# Swapping residues in a nanobody against NlpE

The target was the copper resistance protein NlpE from Archaea.

Target sequence: MMGNSSEGIEGKWMMTDANIINEDGSVNQEASDYYGVSVEGASWMEFSPDGTFQSGDSGGIDTTLGDTTWEVSGDTLTLTSDSESMVYKFGVSGNTLTLETEVYWGNTVQIVLHRV

Starting nanobody binder, numbered sequentially rather than by an antibody scheme: DVQLVESGGGSVQAGGSLRLSCAASGKSSSIYNVGWFRQAPGKEREGVAAGRTDGGRFYYADSVKGRFTVSLDNAENTVYLQMNSLKPEDTALYYCAAAKMKLPYVPSPSSFAYWGQGTQVTVSS

In silico complex, binder last:
């Protein structure tokens, strides 16, 4: 059955929040502060229909990132360049994109983005 | 693109110290995250320390907290790992690694694109 997300993720999104979250989805502010999790600048992500991924911020376009592609399967978003990948659980609700991923030492990071 | 070369490994008795170096060359100014990792024989590779190149905080595995310290020398494009009070369980092949993607957090090991060849650290009792 087709998920509700692959065509919904296409487009450009501005990061508005980033936090360490608890198992219940609430913000863990202490952990967020300790691990320095926050959004700086006008950080954005773009998911093109042809499978191309790009990103940047208010300081300029990120021209140092090599060819990067995106792919969704169910609620999983995978970003792939050369020899590395980033895997997120994602959700799209209207103009809000949420990405979640596990990071060092048992923590989960949530990034919230808004469609531009 | 980016090349990483570790050095400074060697053999030392328990209680001793070593300083590892990781020299970056090529497009090293595009590196936003760095980390130190290690792999002992028969074990999975594990993170030792990780942080940002922009002067942010470094985070450490519990097993090395208080004994290991990362520092940066941006003028030399070099990352150091100072290892004090070494124990036999610190014996491993140590890697430095880097990632370009600008993220609001330090990524997990699977997201690091650039890896050095490793430098051996052997701690005898």
């Amino acid at each position: 059955m087709m998920g509700n997300s692959s065509e919904g993720i296409e487009g450009k999104w501005m990061m508005t929040d980033a936090n360490i979250i608890n198992e219940d989805g609430s913000v863990n502010q202490e952990a967020s502060d300790y691990y320095g999790v926050s959004v700086e600048g006008a950080s954005w992500m773009e998911f093109s229909p042809d499978g191309t991924f790009q990103s940047g911020d208010s300081g300029g376009i990120d021209t140092t990132l090599g060819d990067t592609t995106w792919e969704v399967s169910g609620d999983t978003l995978t970003l792939t360049s050369d020899s590395e990948s980033m895997v997120y659980k994602f959700g799209v609700s209207g103009n809000t994109l949420t990405l979640e991923t596990e990071v060092y030492w048992g923590n989960t990071v949530q990034i919230v983005l808004h469609r531009v | 693109d980016v090349q990483l070369v570790e050095s400074g490994g060697g053999s030392v008795q328990a209680g001793g110290s070593l300083r590892l170096s990781c020299a970056a060359s090529g497009k090293s100014s595009s590196i936003y995250n760095v980390g130190w990792f290690r792999q002992a024989p028969g074990k999975e590779r594990e993170g030792v320390a990780a942080g940002r190149t922009d002067g942010g905080r470094f985070y450490y595995a519990d097993s090395v907290k208080g004994r290991f310290t990362v520092s940066l020398d941006n003028a030399e494009n070099t990352v150091y790992l100072q290892m004090n009070s070494l124990k036999p369980e610190d014996t491993a092949l140590y890697y430095c690694a880097a990632a370009k993607m600008k993220l609001p957090y330090v990524p997990s090991p699977s997201s690091f694109a650039y890896w050095g060849q490793g430098t051996q650290v052997t701690v005898s009792s």

All structures and binding effects described here are computed predictions, not experimental findings.

## Candidate 1: M101G and S108I

With M101G and S108I, binding was expected to fall sharply relative to the starting design, which remained the template (the best design so far). Binder M101 in CDR3 had rested against target L65, L79 and M86, while S108 only grazed the target. The candidate could not be placed reliably. Losing methionine's hydrophobic contacts may have hurt, but neither swap was tested alone.

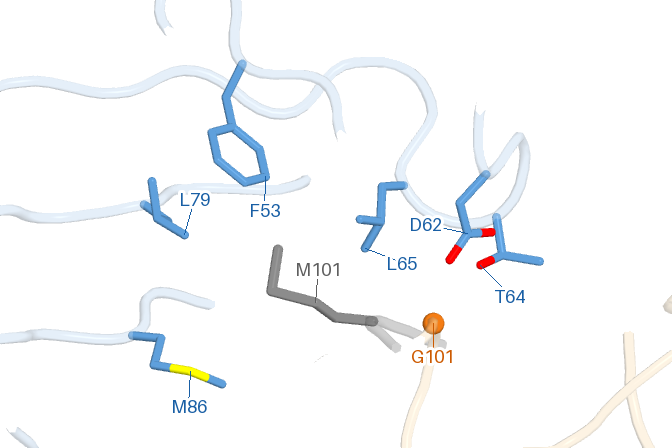
M101G near target L65, L79 and M86, with the old side chain gray, the new one orange and target residues blue. These views use one predicted model apiece and draw its polar contacts as dashes; a bond that most other predictions lack is treated as absent in the text.

## Candidate 2: A99F

The predicted effect of A99F on binding was favorable. This CDR3 alanine had made no steady contact, whereas phenylalanine reached target E84 and M86, probably filling unused space. Neighboring binder K100 also gained a salt bridge to target D82. This candidate became the template.

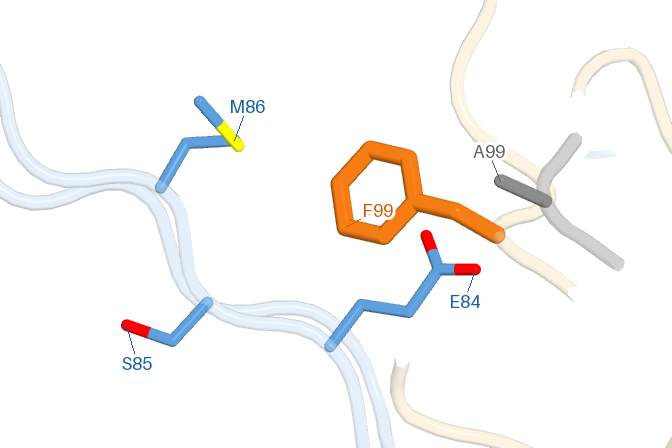
A99F beside target E84, S85 and M86.

## Candidate 3: F99W

Modelled binding after F99W was far worse than the template's. Binder F99 had lain against target E84 and M86, but tryptophan gave no dependable pose. Its double ring may have been too large for the site, and F99 stayed.

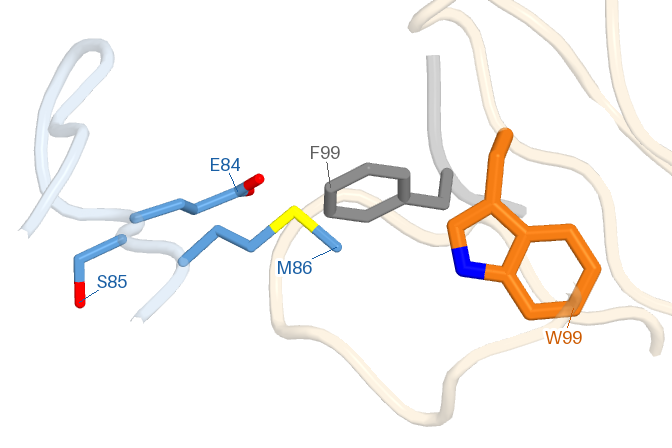
F99W with target E84, S85 and M86.

## Candidate 4: Y59F and K100R

Y59F and K100R together were expected to raise affinity greatly. In CDR2, removing the hydroxyl at position 59 cost a hydrogen bond to the backbone of target Y35, but the ring kept target Y34, Y35 and W105 and added Y104. In CDR3, arginine traded the salt bridge with target D82 for a hydrogen bond to the backbone of target T64. A less polar ring may suit that aromatic patch, though the credit could not be divided. Both swaps entered the template.

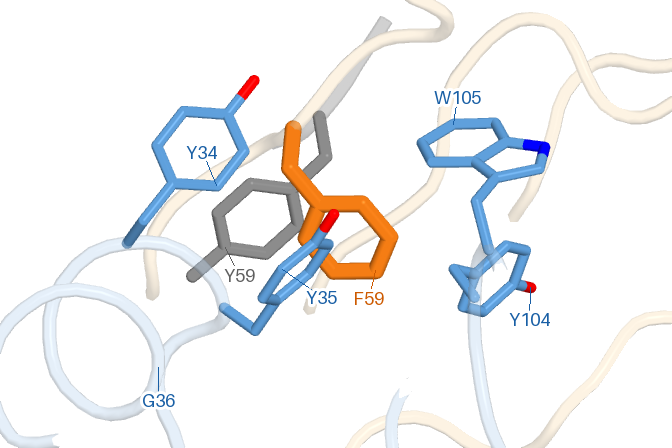
Y59F among target Y34, Y35, Y104 and W105.

## Candidate 5: P109F

Against the target, P109F was predicted to perform worse than the template. The CDR3 proline had touched target Y104, and phenylalanine added target W105. However, binder R100 lost its bond to target T64, and binder M101 left target L65. Those losses may have outweighed the gain, and the swap was set aside.

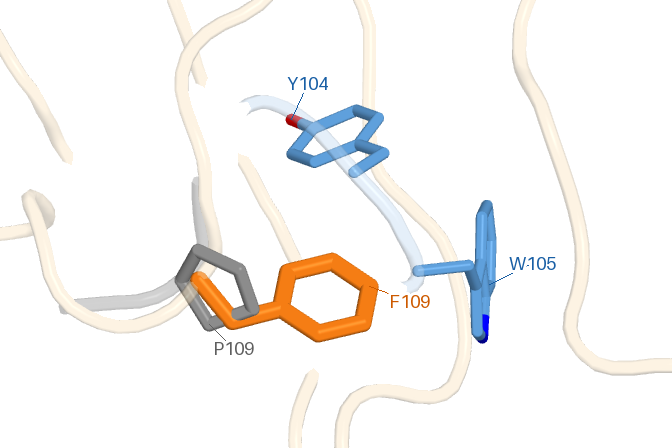
P109F next to target Y104 and W105.

## Candidate 6: P104V

As for P104V, the prediction was much looser binding, so the template stood. Binder P104 in CDR3 had nestled against target M15, A18 and I111 and shared a backbone hydrogen bond with target S38. Valine met only target M86. Proline's rigid ring probably shaped the loop for its original contacts.

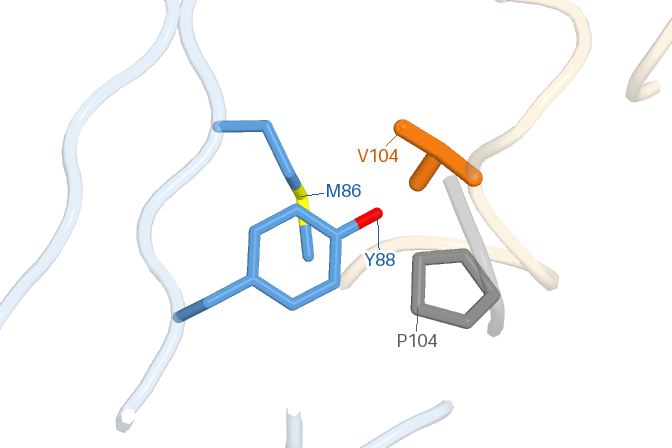
P104V near target M86 and Y88, with the old binder laid onto the new pose.

## Candidate 7: F59W

With F59W, binding was expected to decrease relative to the template. Tryptophan kept target Y34, Y35 and W105 but lost target Y104, which also lost its hydrogen bond to the backbone of binder P107. The larger ring apparently fitted less well and was not kept.

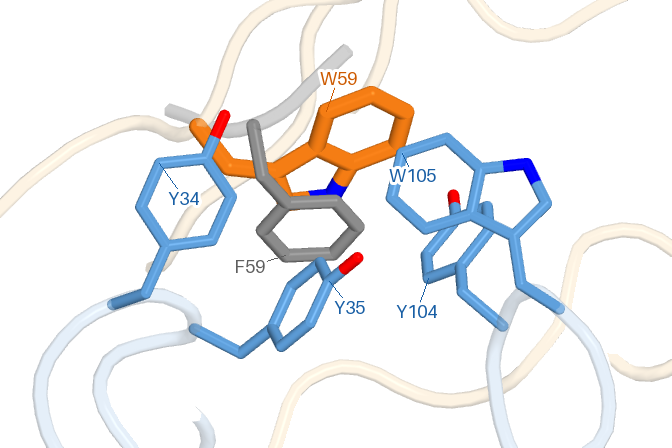
F59W among target Y34, Y35, Y104 and W105.

## Candidate 8: P104Q and Y105L

The computed verdict on P104Q with Y105L was unfavorable. Binder Y105 in CDR3 had occupied a largely hydrophobic pocket and hydrogen-bonded to target Y88. Leucine retained target V103, V109 and I111 but could not form that bond, while glutamine kept only target M15 among proline's partners. Either loss could have mattered, and both swaps were dropped.

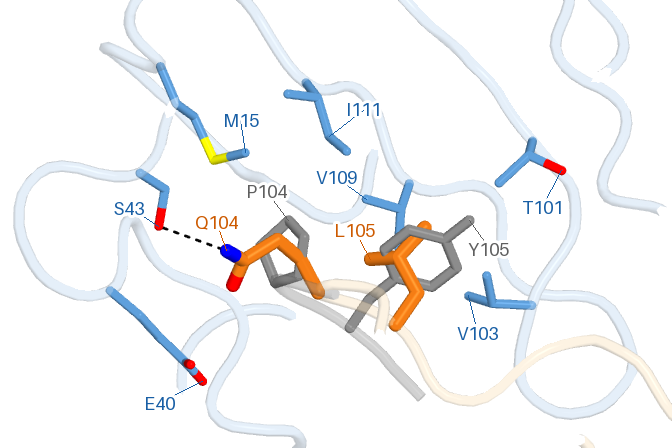
P104Q and Y105L with target M15, V103, V109 and I111.

## Candidate 9: F59R

Predicted binding after F59R was far worse than the template's. Arginine hydrogen-bonded to target Y35 and still touched target Y104, but gave up target Y34 and W105. A flexible, charged chain seemed a poor substitute for a ring among these aromatics, so F59 remained.

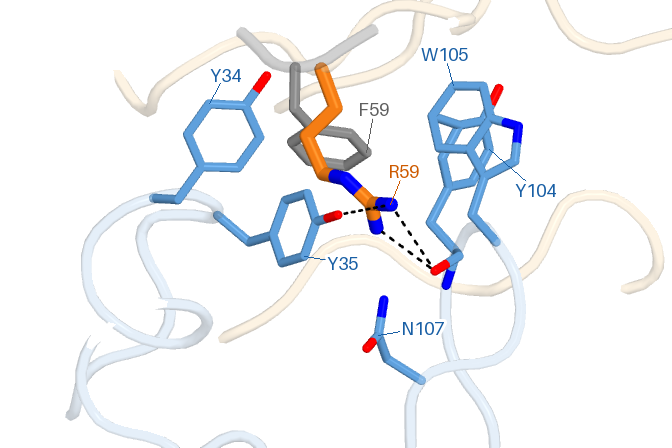
F59R beside target Y34, Y35, Y104 and W105.

## Candidate 10: Y114W

Y114W was expected to lower affinity greatly and was discarded. The CDR3 tyrosine had leaned on target S83 and E84. Tryptophan offered only a hydrogen bond to E84, and binder A113 also lost target S83. The new bond apparently did not repay the lost packing.

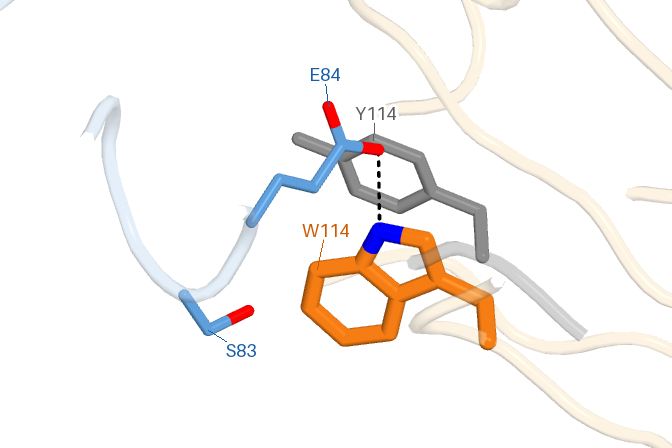
Y114W near target S83 and E84.

## Candidate 11: Y105V

The Y105V candidate performed far worse than the template in the prediction and was dropped. Valine touched only target Y35 and I111, the hydrogen bond to target Y88 vanished, and the binder shifted position. This short, nonpolar side chain probably could not anchor the loop in the pocket.

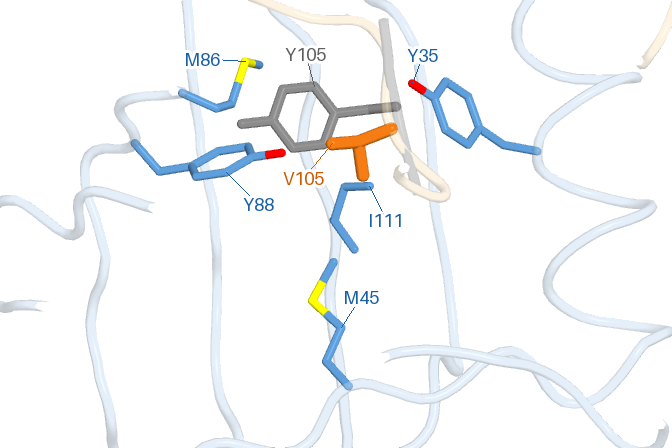
Y105V with target Y35, Y88 and I111, the old binder overlaid on the new pose.

## Candidate 12: Y105H

For Y105H, the prediction was tighter binding. Histidine kept the hydrogen bond to target Y88 and contact with target V37, M86 and V109, while releasing T101, V103 and I111. A compact polar ring may fit this pocket more comfortably, although the contacts alone did not explain the gain. H105 joined the template.

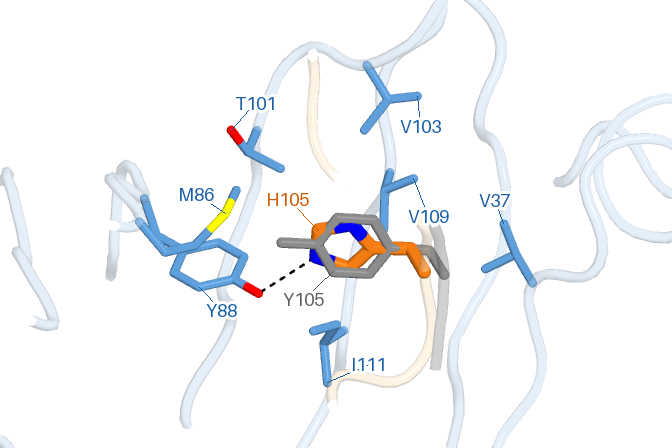
Y105H among target V37, M86, Y88 and V109.

## Candidate 13: F59Y and F99R

With F59Y and F99R, binding was expected to drop steeply, leaving the template unchanged. Tyrosine regained its bond to the backbone of target Y35 but lost target Y104. Arginine merely brushed target E84 and M86, forming no salt bridge despite the nearby acid. Both swaps gave up packing, so either could have contributed.

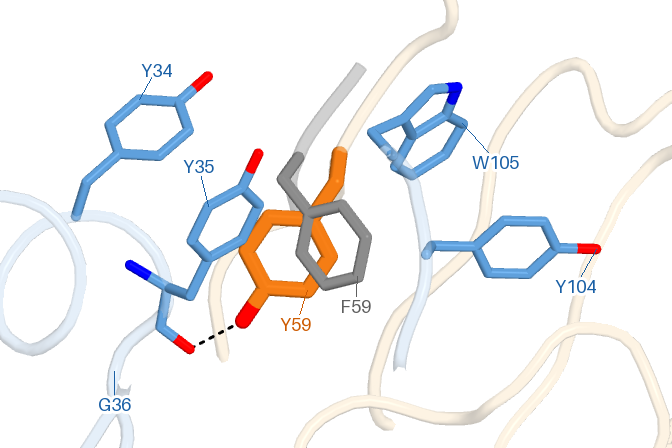
F59Y with target Y34, Y35, Y104 and W105.

## Candidate 14: A98L and A113K

The predicted effect of the CDR3 swaps A98L and A113K was strongly unfavorable. Binder A98 had skimmed target E84, and leucine found no steady partner. Lysine kept target E84 without a salt bridge and lost target S83. Extra bulk may have disturbed the base of the loop, and neither swap was kept.

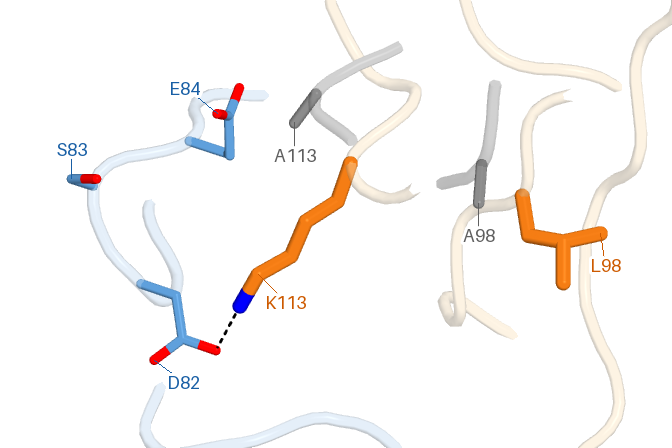
A98L and A113K near target D82, S83 and E84.

## Candidate 15: F112I

Computed binding after F112I was far worse than the template's. The CDR3 phenylalanine had pressed against target Y104, whereas isoleucine made a backbone hydrogen bond with target S85. The binder moved, and its A50 and F59 also lost target Y104. The ring probably helped set the binding orientation, and it was retained.

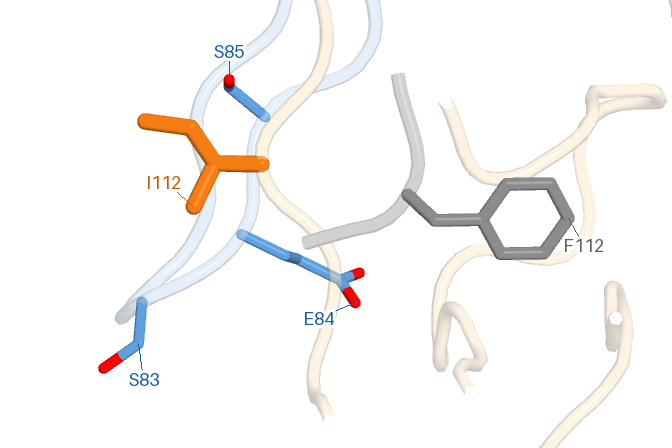
F112I near target S83, E84 and S85, with the old binder superimposed on the new pose.

## Candidate 16: R100K and P109L

R100K with P109L was expected to lower affinity, and the pair was rejected. In this template, binder R100 formed a salt bridge with target D82, which lysine lacked. Leucine kept target Y104 and added W105, but binder P104 and H105 each lost some existing partners. The two swaps' effects could not be separated.

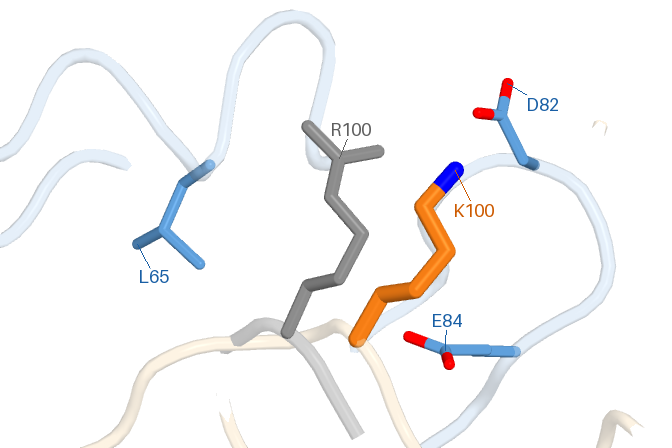
R100K beside target L65, D82 and E84.

## Candidate 17: A98N and H105S

The A98N and H105S candidate was predicted to fare far worse than the template and was not adopted. Asparagine, like alanine, hardly met target E84. Serine still hydrogen-bonded to target Y88 but lost target V37 and M86. This suggested that the bond needed a ring's packing too, although A98N may have shared the blame.

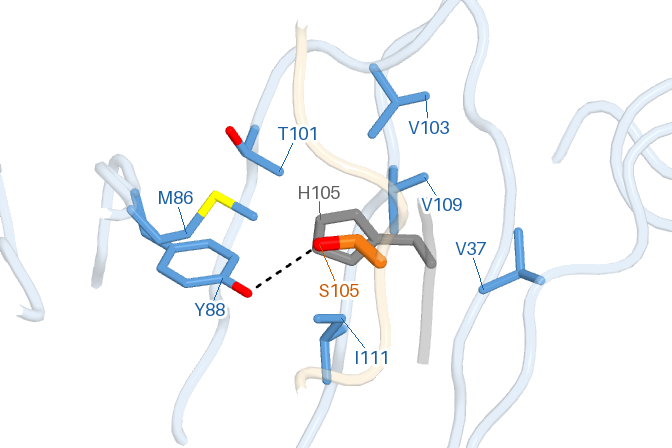
H105S among target V37, M86, Y88 and V109.

## Candidate 18: P109F and S110D

As for P109F with S110D, the prediction was tighter binding, and both were kept. Phenylalanine again added target W105 to Y104, and the backbone of binder V106 gained a hydrogen bond to target Y104. Binder position 110 had no steady target contact before or after. P109F alone had hurt an earlier template, so the difference could reflect D110, the intervening Y105H swap or both. The contacts did not settle which.

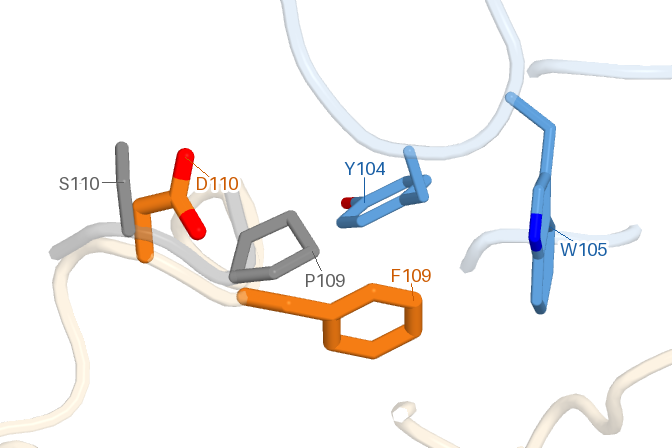
P109F and S110D near target Y104 and W105.

## The resulting design

Candidate 18 was the best overall, with far better predicted binding than the start. It carried Y59F, A99F, K100R, Y105H, P109F and S110D.

Final sequence: DVQLVESGGGSVQAGGSLRLSCAASGKSSSIYNVGWFRQAPGKEREGVAAGRTDGGRFFYADSVKGRFTVSLDNAENTVYLQMNSLKPEDTALYYCAAFRMKLPHVPSFDSFAYWGQGTQVTVSS

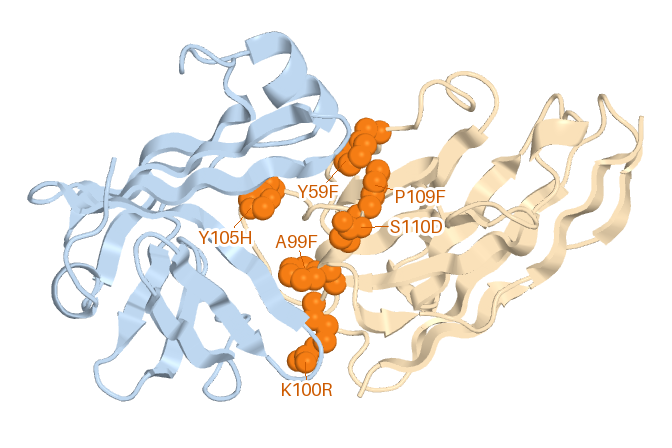
The whole final complex, with the target pale blue, the binder pale orange and side chains that differ from the start as orange spheres.

## What this target wants from a binder

The predictions favored moderately sized rings against the target's aromatic patch of Y34, Y35, Y104 and W105. The best designs had phenylalanine at binder positions 59 and 112, while phenylalanine at 109 succeeded only alongside binder D110 and H105.

Along target residues 79 to 86, they favored binder F99 and M101 for packing, R100 near the acidic side chains, and A113 and Y114 beside them. Toward target M15, A18 and Y88, they favored a rigid proline at binder 104 followed by a hydrogen-bonding ring at 105, preferably histidine.

They disfavored tryptophan at binder 59, 99 or 114, arginine at 59, valine at 104, isoleucine at 112 and ringless residues at 105. Paired swaps that added positive charge at 99 or 113 also fared poorly, despite the nearby target E84. Overall, a close fit appeared to matter more than extra bulk or charge.